The starting design was an antibody Fv that had no well-defined position on its target, the transcription factor NusA N-terminal domain-containing protein from Actinomycetes (the sequence may represent a single domain). All structures and effects came from computing and comparing predicted interfaces, and none was measured.

Target sequence: MNIDLAALRALEREREIPFDTILAAIETALLTAYRHTEGAEAHARVEIDRKTGAALVYAQELDSDGTVVREWDDTPTTSAASPR

Starting design: VH: QVQLVQSGAEVKKPGASVKVSCKASGYTSSLYFMNWMRQAPGQGLEWMGWISTNKGRTTYADKFQGRVTFTLDTSISTAYMELSRLRSDDTAVYYCAREDLEILFAIAYWGQGTLVTVSS VL: DVVMTQSPLSLPVTLGQPASISCRSSQSLYLVPGITFLHWYLQKPGQSPQLLIYLNHIRASGVPDRFSGSGSGTDFTLKISRVEAEDVGVYYCMQNLHLPFTFGQGTKLEIK

Backbone model:
């Protein structure tokens, strides 16, 4: 999925909110949306490319110490779940 | 937890001004706006504009431009909306409301509303 | 200005039955998949509006799962799977992508 970076730059100017702050809010919103999908994992992270606007949700498997031992693309729009 | 507490109801005559206060409590760390909305009796909600809580910059909906002023007193965490040259169709409940940055600026925190009645 | 059009404006419902409210925007509210600047509010009698659904489909904290939102960039639906007495009030859709921010006219839900 791709984020419209030009629209985000417009939001930055209009709302007087730093670009990185807007991106963090989008990451939080994407994680919240992911958690409402059927079969969503309890642990996940969002990766947003700041140059292209590409956004991926990586589902995570943690060990007993909280260390990530496996990740895979579980982005809702792709439905492609592949461990990395 | 953000809470917004507004000043009490007001009765005004046509041609007067009204100033509604909105006191914020609770902590937020984000840069966001104080929004003002109104709702005439039996009608829907209307956005009047906002003021940046960081720098005090204002944006007014065109309908209110020239009659409304938003201000802040950061020393007491209070925003104000002043509407001048009141008419009977300005009778409404006025709300202050604030975005939550973590839900991508959805307006989540509302004051209790202030009834302003404009009657001769 | 973005015009937000709700239907129906009056919605009498039997307790325990489903309800559906439509909202159409005159401009796209879509930013990216999963982020559409369309929100649903409930205003219970005598209260301030409260956020129910944000970004089209995400329930606000404390909102029961019988509420759901769906739709696309201009056509949106709020569904209540089983209406309860506490659901009475006026429902508004609202957009905050384009200035000025605008609301639908409201849908009054009543128990018949």
């Amino acid at each position: 999925m791709n984020i419209d970076l030009a629209a985000l730059r417009a939001l930055e100017r209009e709302r007087e909110i730093p670009f990185d702050t807007i991106l963090a809010a989008i990451e939080t919103a994407l994680l919240t949306a992911y958690r409402h999908t059927e079969g969503a994992e309890a642990h996940a992270r969002v990766e947003i490319d700041r140059k292209t606007g590409a956004a991926l949700v990586y589902a995570q498997e943690l060990d007993s110490d909280g260390t990530v031992v496996r990740e895979w693309d579980d982005t809702p729009t792709t439905s492609a779940a592949s461990p990395r | 937890q953000v809470q917004l507490v507004q000043s009490g109801a007001e009765v005004k005559k046509p041609g007067a001004s009204v100033k509604v206060s909105c006191k914020a409590s609770g902590y937020t760390s984000s840069l966001y706006f104080m929004n003002w909305m109104r709702q005439a009796p039996g009608q829907g909600l209307e956005w009047m504009g906002w003021i940046s809580t960081n720098k005090g910059r204002t944006t007014y909906a065109d309908k209110f431009q020239g009659r409304v002023t938003f201000t802040l007193d950061t020393s007491i965490s209070t925003a104000y909306m002043e509407l001048s040259r009141l008419r009977s169709d300005d009778t409404a409940v006025y709300y202050c409301a604030r975005e939550d940055l973590e839900i991508l600026f959805a307006i989540a925190y509302w004051g209790q509303g202030t009834l302003v009645t404009v009657s001769s | 200005d973005v015009v937000m059009t709700q239907s129906p404006l009056s919605l009498p419902v039997t307790l325990g039955q489903p309800a559906s409210i439509s909202c159409r925007s005159s401009q796209s509210l879509y930013l990216v998949p999963g982020i559409t600047f369309l929100h649903w509010y409930l205003q219970k009698p005598g209260q301030s509006p409260q956020l129910l659904i944000y970004l089209n489909h995400i329930r606000a904290s404390g909102v029961p799962d019988r509420f759901s939102g769906s739709g696309s960039g201009t056509d949106f639906t709020l569904k209540i799977s089983r209406v309860e007495a506490e659901d009475v009030g006026v429902y508004y859709c609202m957009q905050n992508l384009h200035l000025p921010f605008t609301f639908g006219q409201g849908t009054k839900l009543e128990i018949k």

Residues were numbered sequentially along each chain, without an antibody numbering scheme. Each mutant was made from, and compared with, the best design so far, called the working design.

The first mutant, light-chain I58L, changed a CDR-L2 residue with no assignable contacts. It was predicted to be neutral and was not kept. The Fv still lacked a reliable placement.

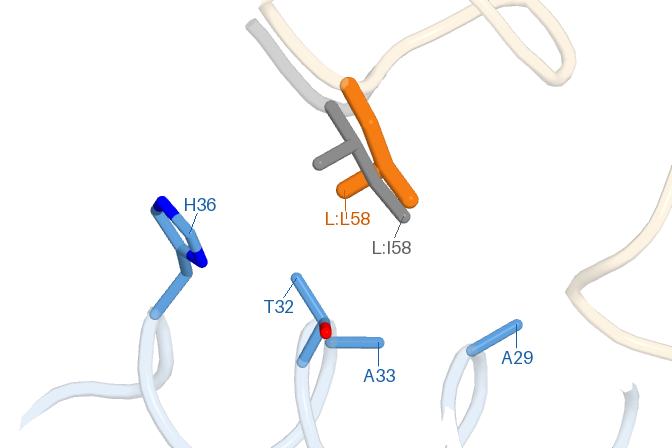
Light-chain I58L, with the old side chain in gray, the new one in orange, and target A29, T32, A33 and H36 in blue. Only one of the repeated predictions is pictured each time, with dashes for its possible hydrogen bonds; some don't hold up in repeat predictions, and the text doesn't count them.

Light-chain V32F + L55Y put aromatic rings into CDR-L1 and CDR-L2, where neither original residue had a defined partner. The pair was expected neither to help nor to hurt, and was dropped. The added bulk left the complex unsettled.

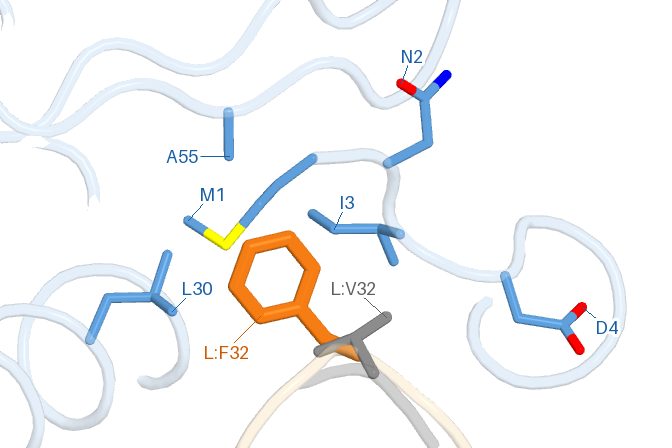
Light-chain V32F near target M1, N2, I3, D4 and L30.

Light-chain N56G removed a CDR-L2 side chain whose contacts were likewise undefined. The mutation was predicted to be beneficial and entered the working design. The Fv now had a defined placement, although the glycine made no consistent target contact. The effect was probably indirect, perhaps through a loop shape that glycine allows.

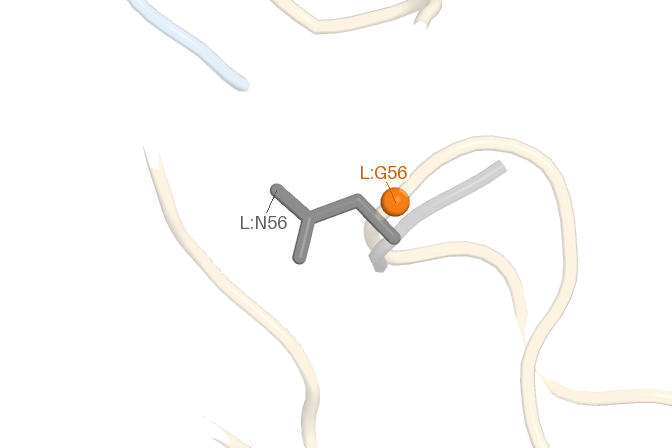
Light-chain N56G, with no target residue close enough to be drawn.

In CDR-L3, light-chain N96D altered a residue that made a backbone hydrogen bond to target R15. It was expected to hurt and was discarded. The placement became uncertain again, for reasons the contacts did not reveal. An acid near an arginine was evidently no guarantee of a gain.

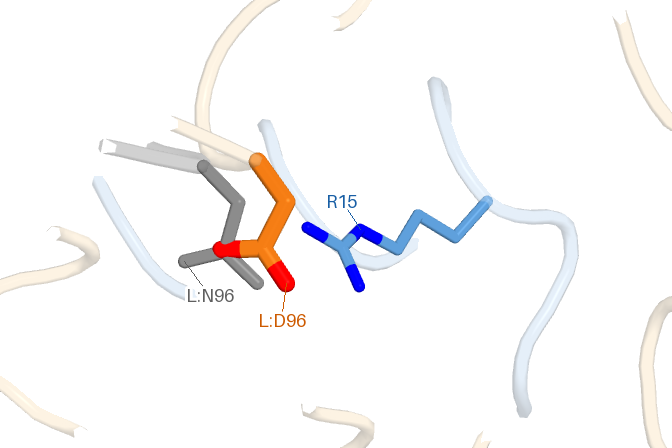
Light-chain N96D beside target R15.

Heavy-chain W50M + light-chain P33A replaced a CDR-H2 tryptophan lying against target R15 and a CDR-L1 proline with no stable contact. This mutant was predicted to be deleterious and was not retained. No dependable complex remained. Losing either the flat ring against the arginine or the stiffness of the proline could have been responsible.

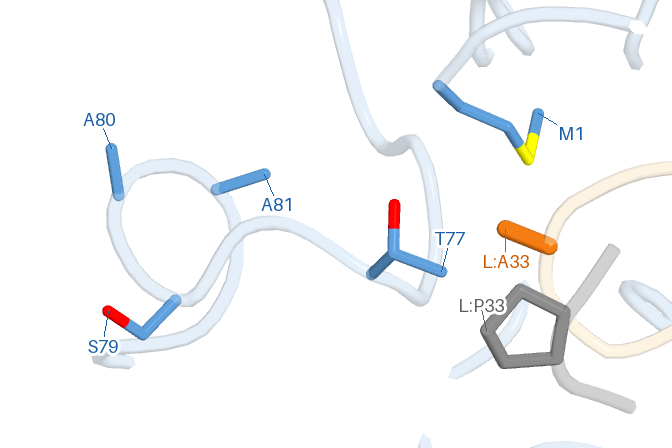
Light-chain P33A near target M1, T77, S79, A80 and A81.

Heavy-chain Y32F + light-chain F37L changed a CDR-H1 tyrosine that grazed target T21 and a CDR-L1 phenylalanine resting on target L11. The predicted effect was neutral, so the working design stood. The new phenylalanine met target I17, while the new leucine had no regular partner. Light-chain L31 and V32 picked up target L11 and I26, respectively, suggesting that hydrophobic contact had merely been redistributed.

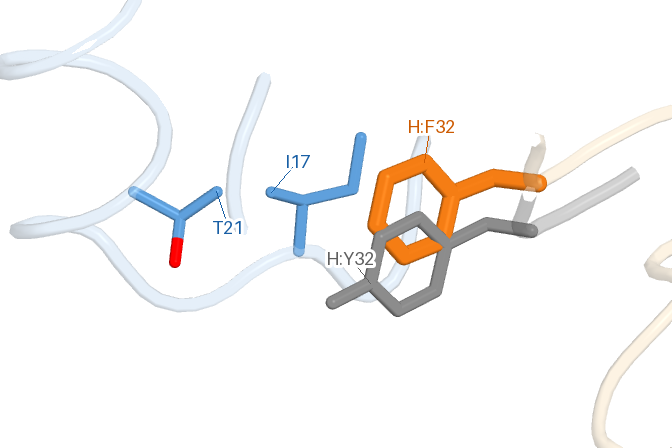
Heavy-chain Y32F with target I17 and T21.

Heavy-chain L104W enlarged a CDR-H3 residue seated against A25 and I26 on a target helix. It was predicted to be strongly deleterious and was rejected. The Fv lost its defined position, probably because tryptophan was too bulky for a site that accommodated leucine.

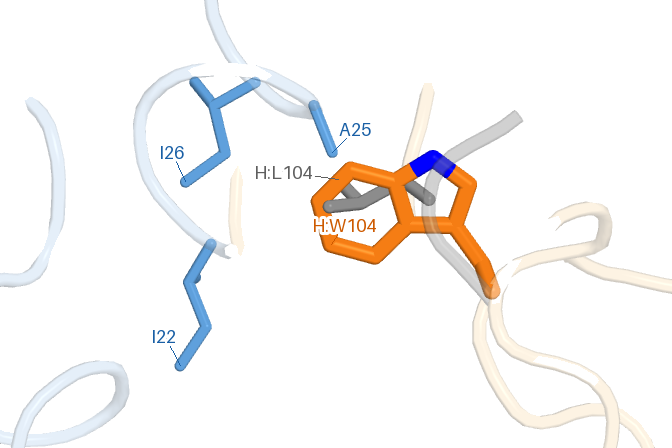
Heavy-chain L104W with target I22, A25 and I26.

Heavy-chain F33E put an acid in place of a CDR-H1 ring that contacted target R15 and I17. Expected to hurt, it was set aside. New contacts could not be assigned with confidence. Glutamate could in principle pair with the arginine, but it probably covered the isoleucine poorly and brought negative charge near target E14 and E16.

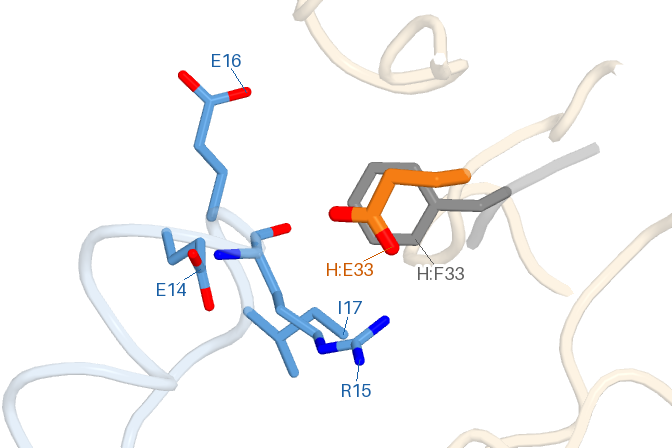
Heavy-chain F33E with target E14, R15, E16 and I17.

Heavy-chain R57G + light-chain I58L removed a CDR-H2 arginine that lay against target E16 in a salt bridge, and reshaped a side chain touching target T32 and A33. The combination was expected to help and became the working design. The glycine had no lasting contact, whereas the leucine kept both partners and added target H36. Light-chain V32 and P33 gained target L30 and N2, respectively, and light-chain L31 lost target I26. Broader light-chain contact may have outweighed the lost salt bridge. Neither mutation could be credited alone, since light-chain I58L had been tested singly only before the Fv had settled.

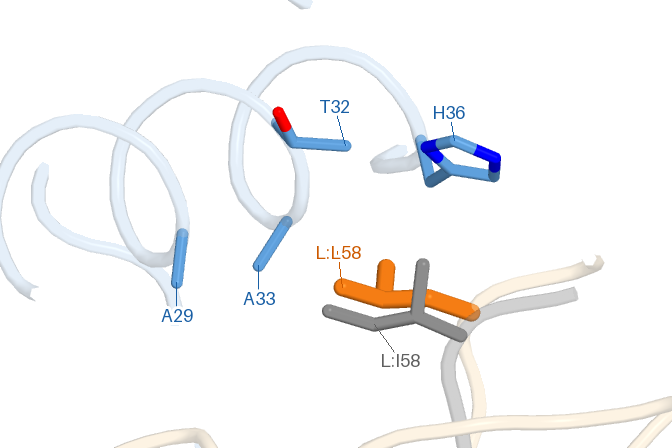
Light-chain I58L alongside target A29, T32, A33 and H36.

Heavy-chain W50Y + F105W exchanged the CDR-H2 ring on target R15 and the CDR-H3 ring on target I17 for other aromatics. The prediction was strongly deleterious, and both original residues stayed. The complex became poorly defined, suggesting that ring size and shape mattered at one or both positions.

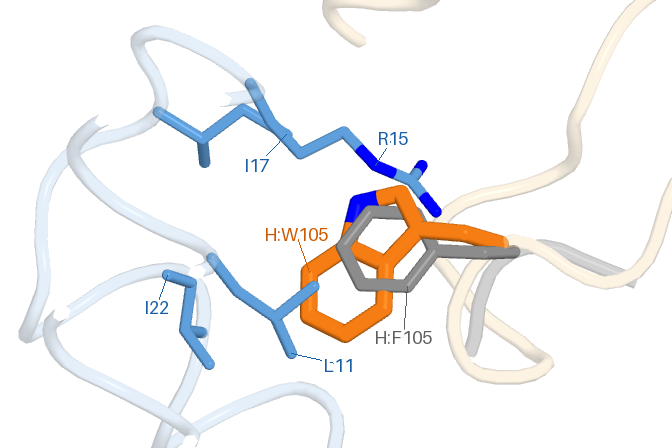
Heavy-chain F105W with target L11, R15, I17 and I22.

Heavy-chain A106P + light-chain P33E changed a CDR-H3 alanine without a stable contact and a proline that by now lay against target M1, N2 and I3. The pair was predicted to be deleterious and was dropped. The Fv shifted, with the glutamate retaining only target M1 and the new proline finding no partner. Heavy-chain L101 lost target A25, although contacts formed elsewhere with target I3, D4 and I22. Adding one proline and removing another may have distorted either loop.

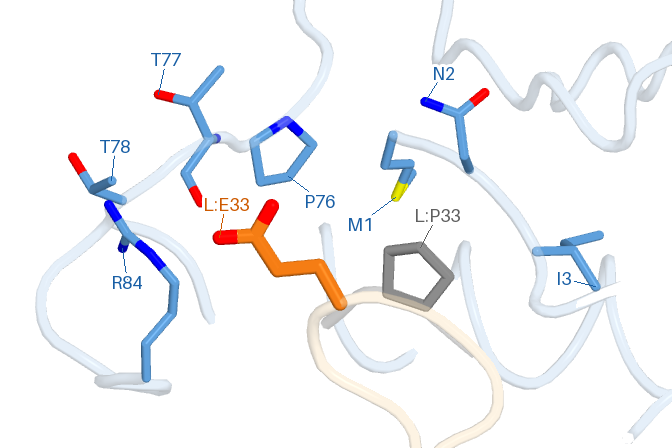
Light-chain P33E near target M1, N2, I3, P76, T77, T78 and R84.

Heavy-chain K55T shortened a CDR-H2 lysine that only brushed target E16. It was expected to hurt considerably and was not kept. The threonine formed a hydrogen bond to that glutamate, while light-chain V32 lost target L30. The new bond may have been a poor substitute for positive charge near an acidic surface.

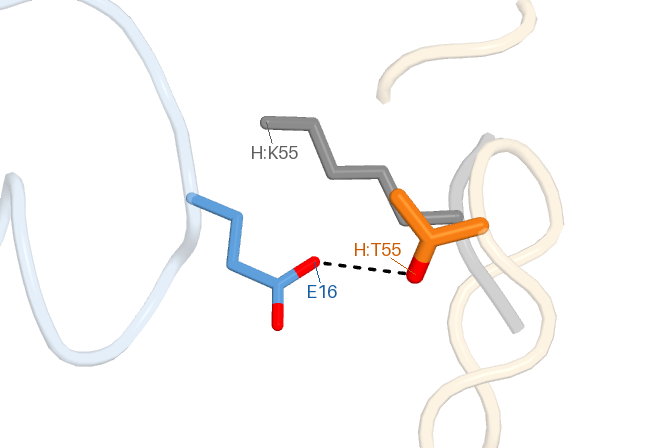
Heavy-chain K55T beside target E16.

Light-chain I35L moved the branch point of a CDR-L1 side chain resting on target A29. This was predicted to be neutral, and isoleucine was retained. Leucine reached target L30 as well as A29, but the two aliphatic residues seemed to serve this patch about equally.

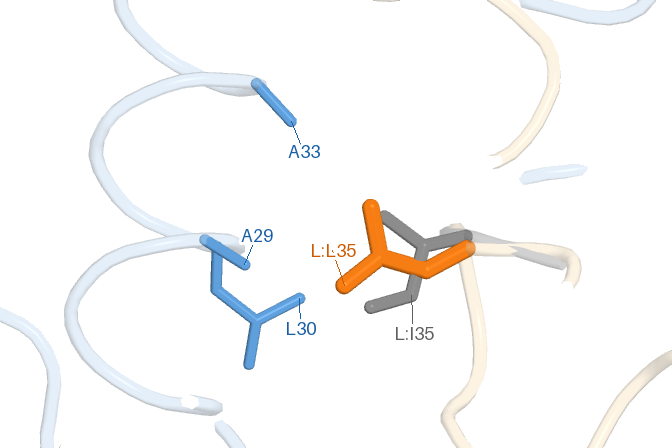
Light-chain I35L with target A29, L30 and A33.

Heavy-chain N54Y placed a ring at a CDR-H2 position that had no consistent target contact. The mutation was predicted to be beneficial and was carried forward. The tyrosine lay against target I17 and P18, probably covering nonpolar surface beyond the reach of asparagine. Heavy-chain L101 gained target T21, and light-chain Y30 and L31 gained target D4 and I3, respectively. Light-chain P33 gave up target N2, and light-chain L58 gave up target A33.

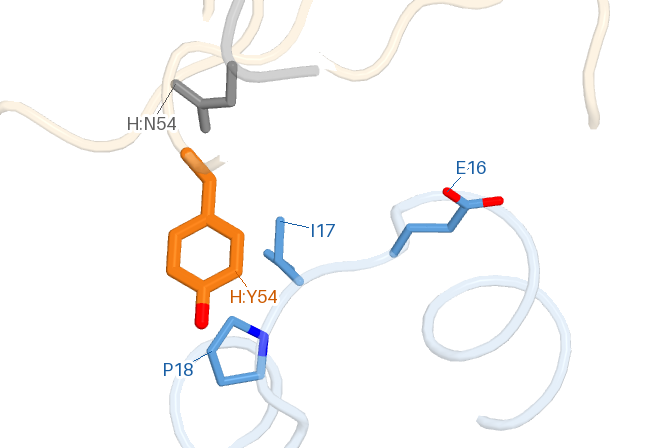
Heavy-chain N54Y with target E16, I17 and P18.

Heavy-chain G57K + light-chain G34S added side chains to two glycines, the former without a regular partner and the latter, in CDR-L1, skimming target A33 and A81. Together they were expected to help, and both joined the working design. The lysine restored a salt bridge to target E16, the serine lightly touched target M1, L30, A33 and S79, and light-chain H57 gained target A80. Charge pairing and a closer light-chain fit were both plausible causes and could not be separated.

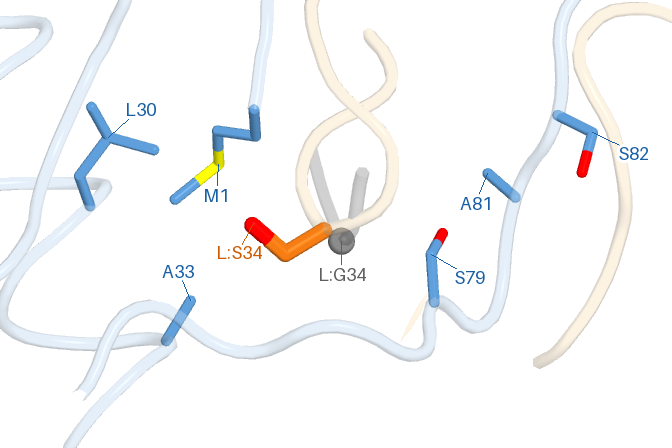
Light-chain G34S among target M1, L30, A33, S79, A81 and S82.

Heavy-chain K55T was then tested in this new background, where the lysine had no persistent contact. It was predicted to be deleterious and was discarded. The threonine just reached target E16, while heavy-chain Y54 lost target P18, heavy-chain L104 lost target A29, and light-chain Y30 lost target D4. The lysine may have acted through longer-range attraction or by supporting its loop.

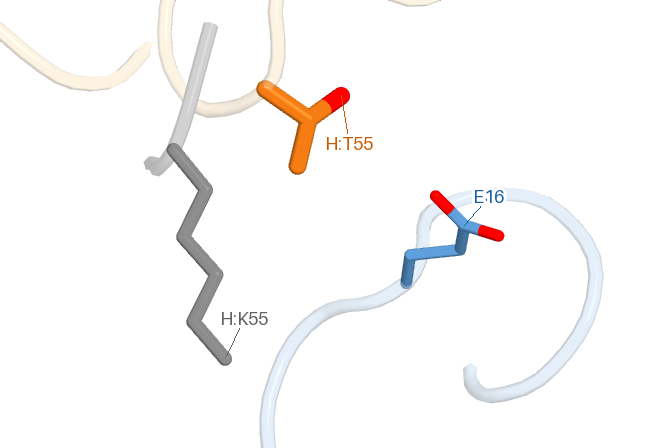
Heavy-chain K55T and target E16.

Heavy-chain K55T + light-chain V32I combined the same substitution with enlargement of a valine that contacted target M1 and I3. This mutant was expected to hurt greatly, leaving the working design unchanged. The threonine again grazed target E16, the isoleucine added target N2 and L30, and light-chain L58 regained target A33. However, heavy-chain L31 and Y54 both lost target I17, and light-chain L97 lost target L11. The gains apparently failed to offset these hydrophobic losses, although light-chain V32I was never tested alone.

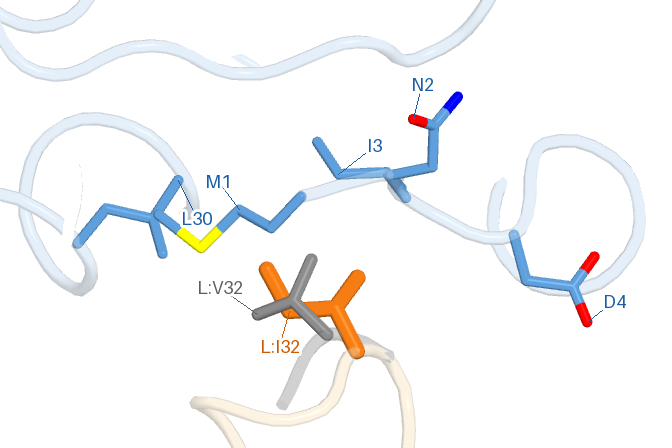
Light-chain V32I with target M1, N2, I3, D4 and L30.

The best design overall differed from the start by heavy-chain N54Y + R57K and light-chain G34S + N56G + I58L. It was predicted to be far better than the starting design, with a confidently modelled interface.

Final design: VH: QVQLVQSGAEVKKPGASVKVSCKASGYTSSLYFMNWMRQAPGQGLEWMGWISTYKGKTTYADKFQGRVTFTLDTSISTAYMELSRLRSDDTAVYYCAREDLEILFAIAYWGQGTLVTVSS VL: DVVMTQSPLSLPVTLGQPASISCRSSQSLYLVPSITFLHWYLQKPGQSPQLLIYLGHLRASGVPDRFSGSGSGTDFTLKISRVEAEDVGVYYCMQNLHLPFTFGQGTKLEIK

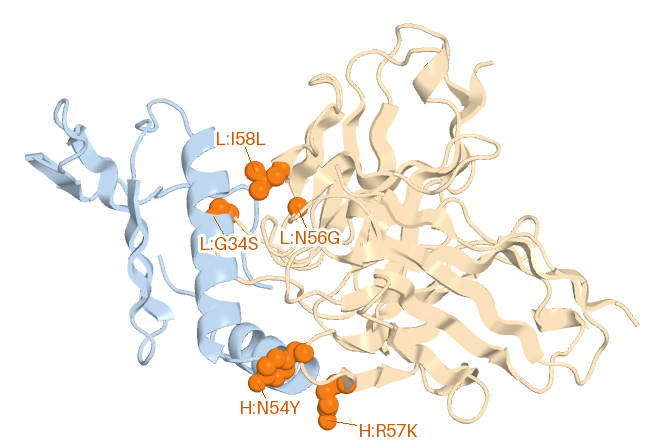
The whole final complex, with the target in pale blue, the binder in pale orange and side chains that differ from the start as orange spheres.

The predictions favored a binder that surrounded target R15 to P18 with rings and complementary charges. Heavy-chain F33, W50 and F105 lay against target R15, and heavy-chain L31, F33, Y54 and F105 covered target I17. Acidic heavy-chain E99 paired with target R15, and basic heavy-chain K57 with target E16.

On the target helices, the favored side chains were mostly aliphatic. Heavy-chain L101 and L104 and light-chain I35 covered target A25, I26, A29 and L30, light-chain L58 met target H36, and light-chain F37, L97 and L99 covered target A7, L11 and E14. Light-chain Y30 to P33 held both ends of the target through packing and backbone hydrogen bonds, the latter with target D4, S79 and A81. Glycine at light-chain 56 and lysine at heavy-chain 55 were preferred despite making little or no direct contact.

The predictions argued against tryptophan at heavy-chain 104, acids at heavy-chain 33 or light-chain 96, and threonine at heavy-chain 55. Replacing heavy-chain W50, F105 or A106, or light-chain P33, was also disfavored, though only on the evidence of paired mutations.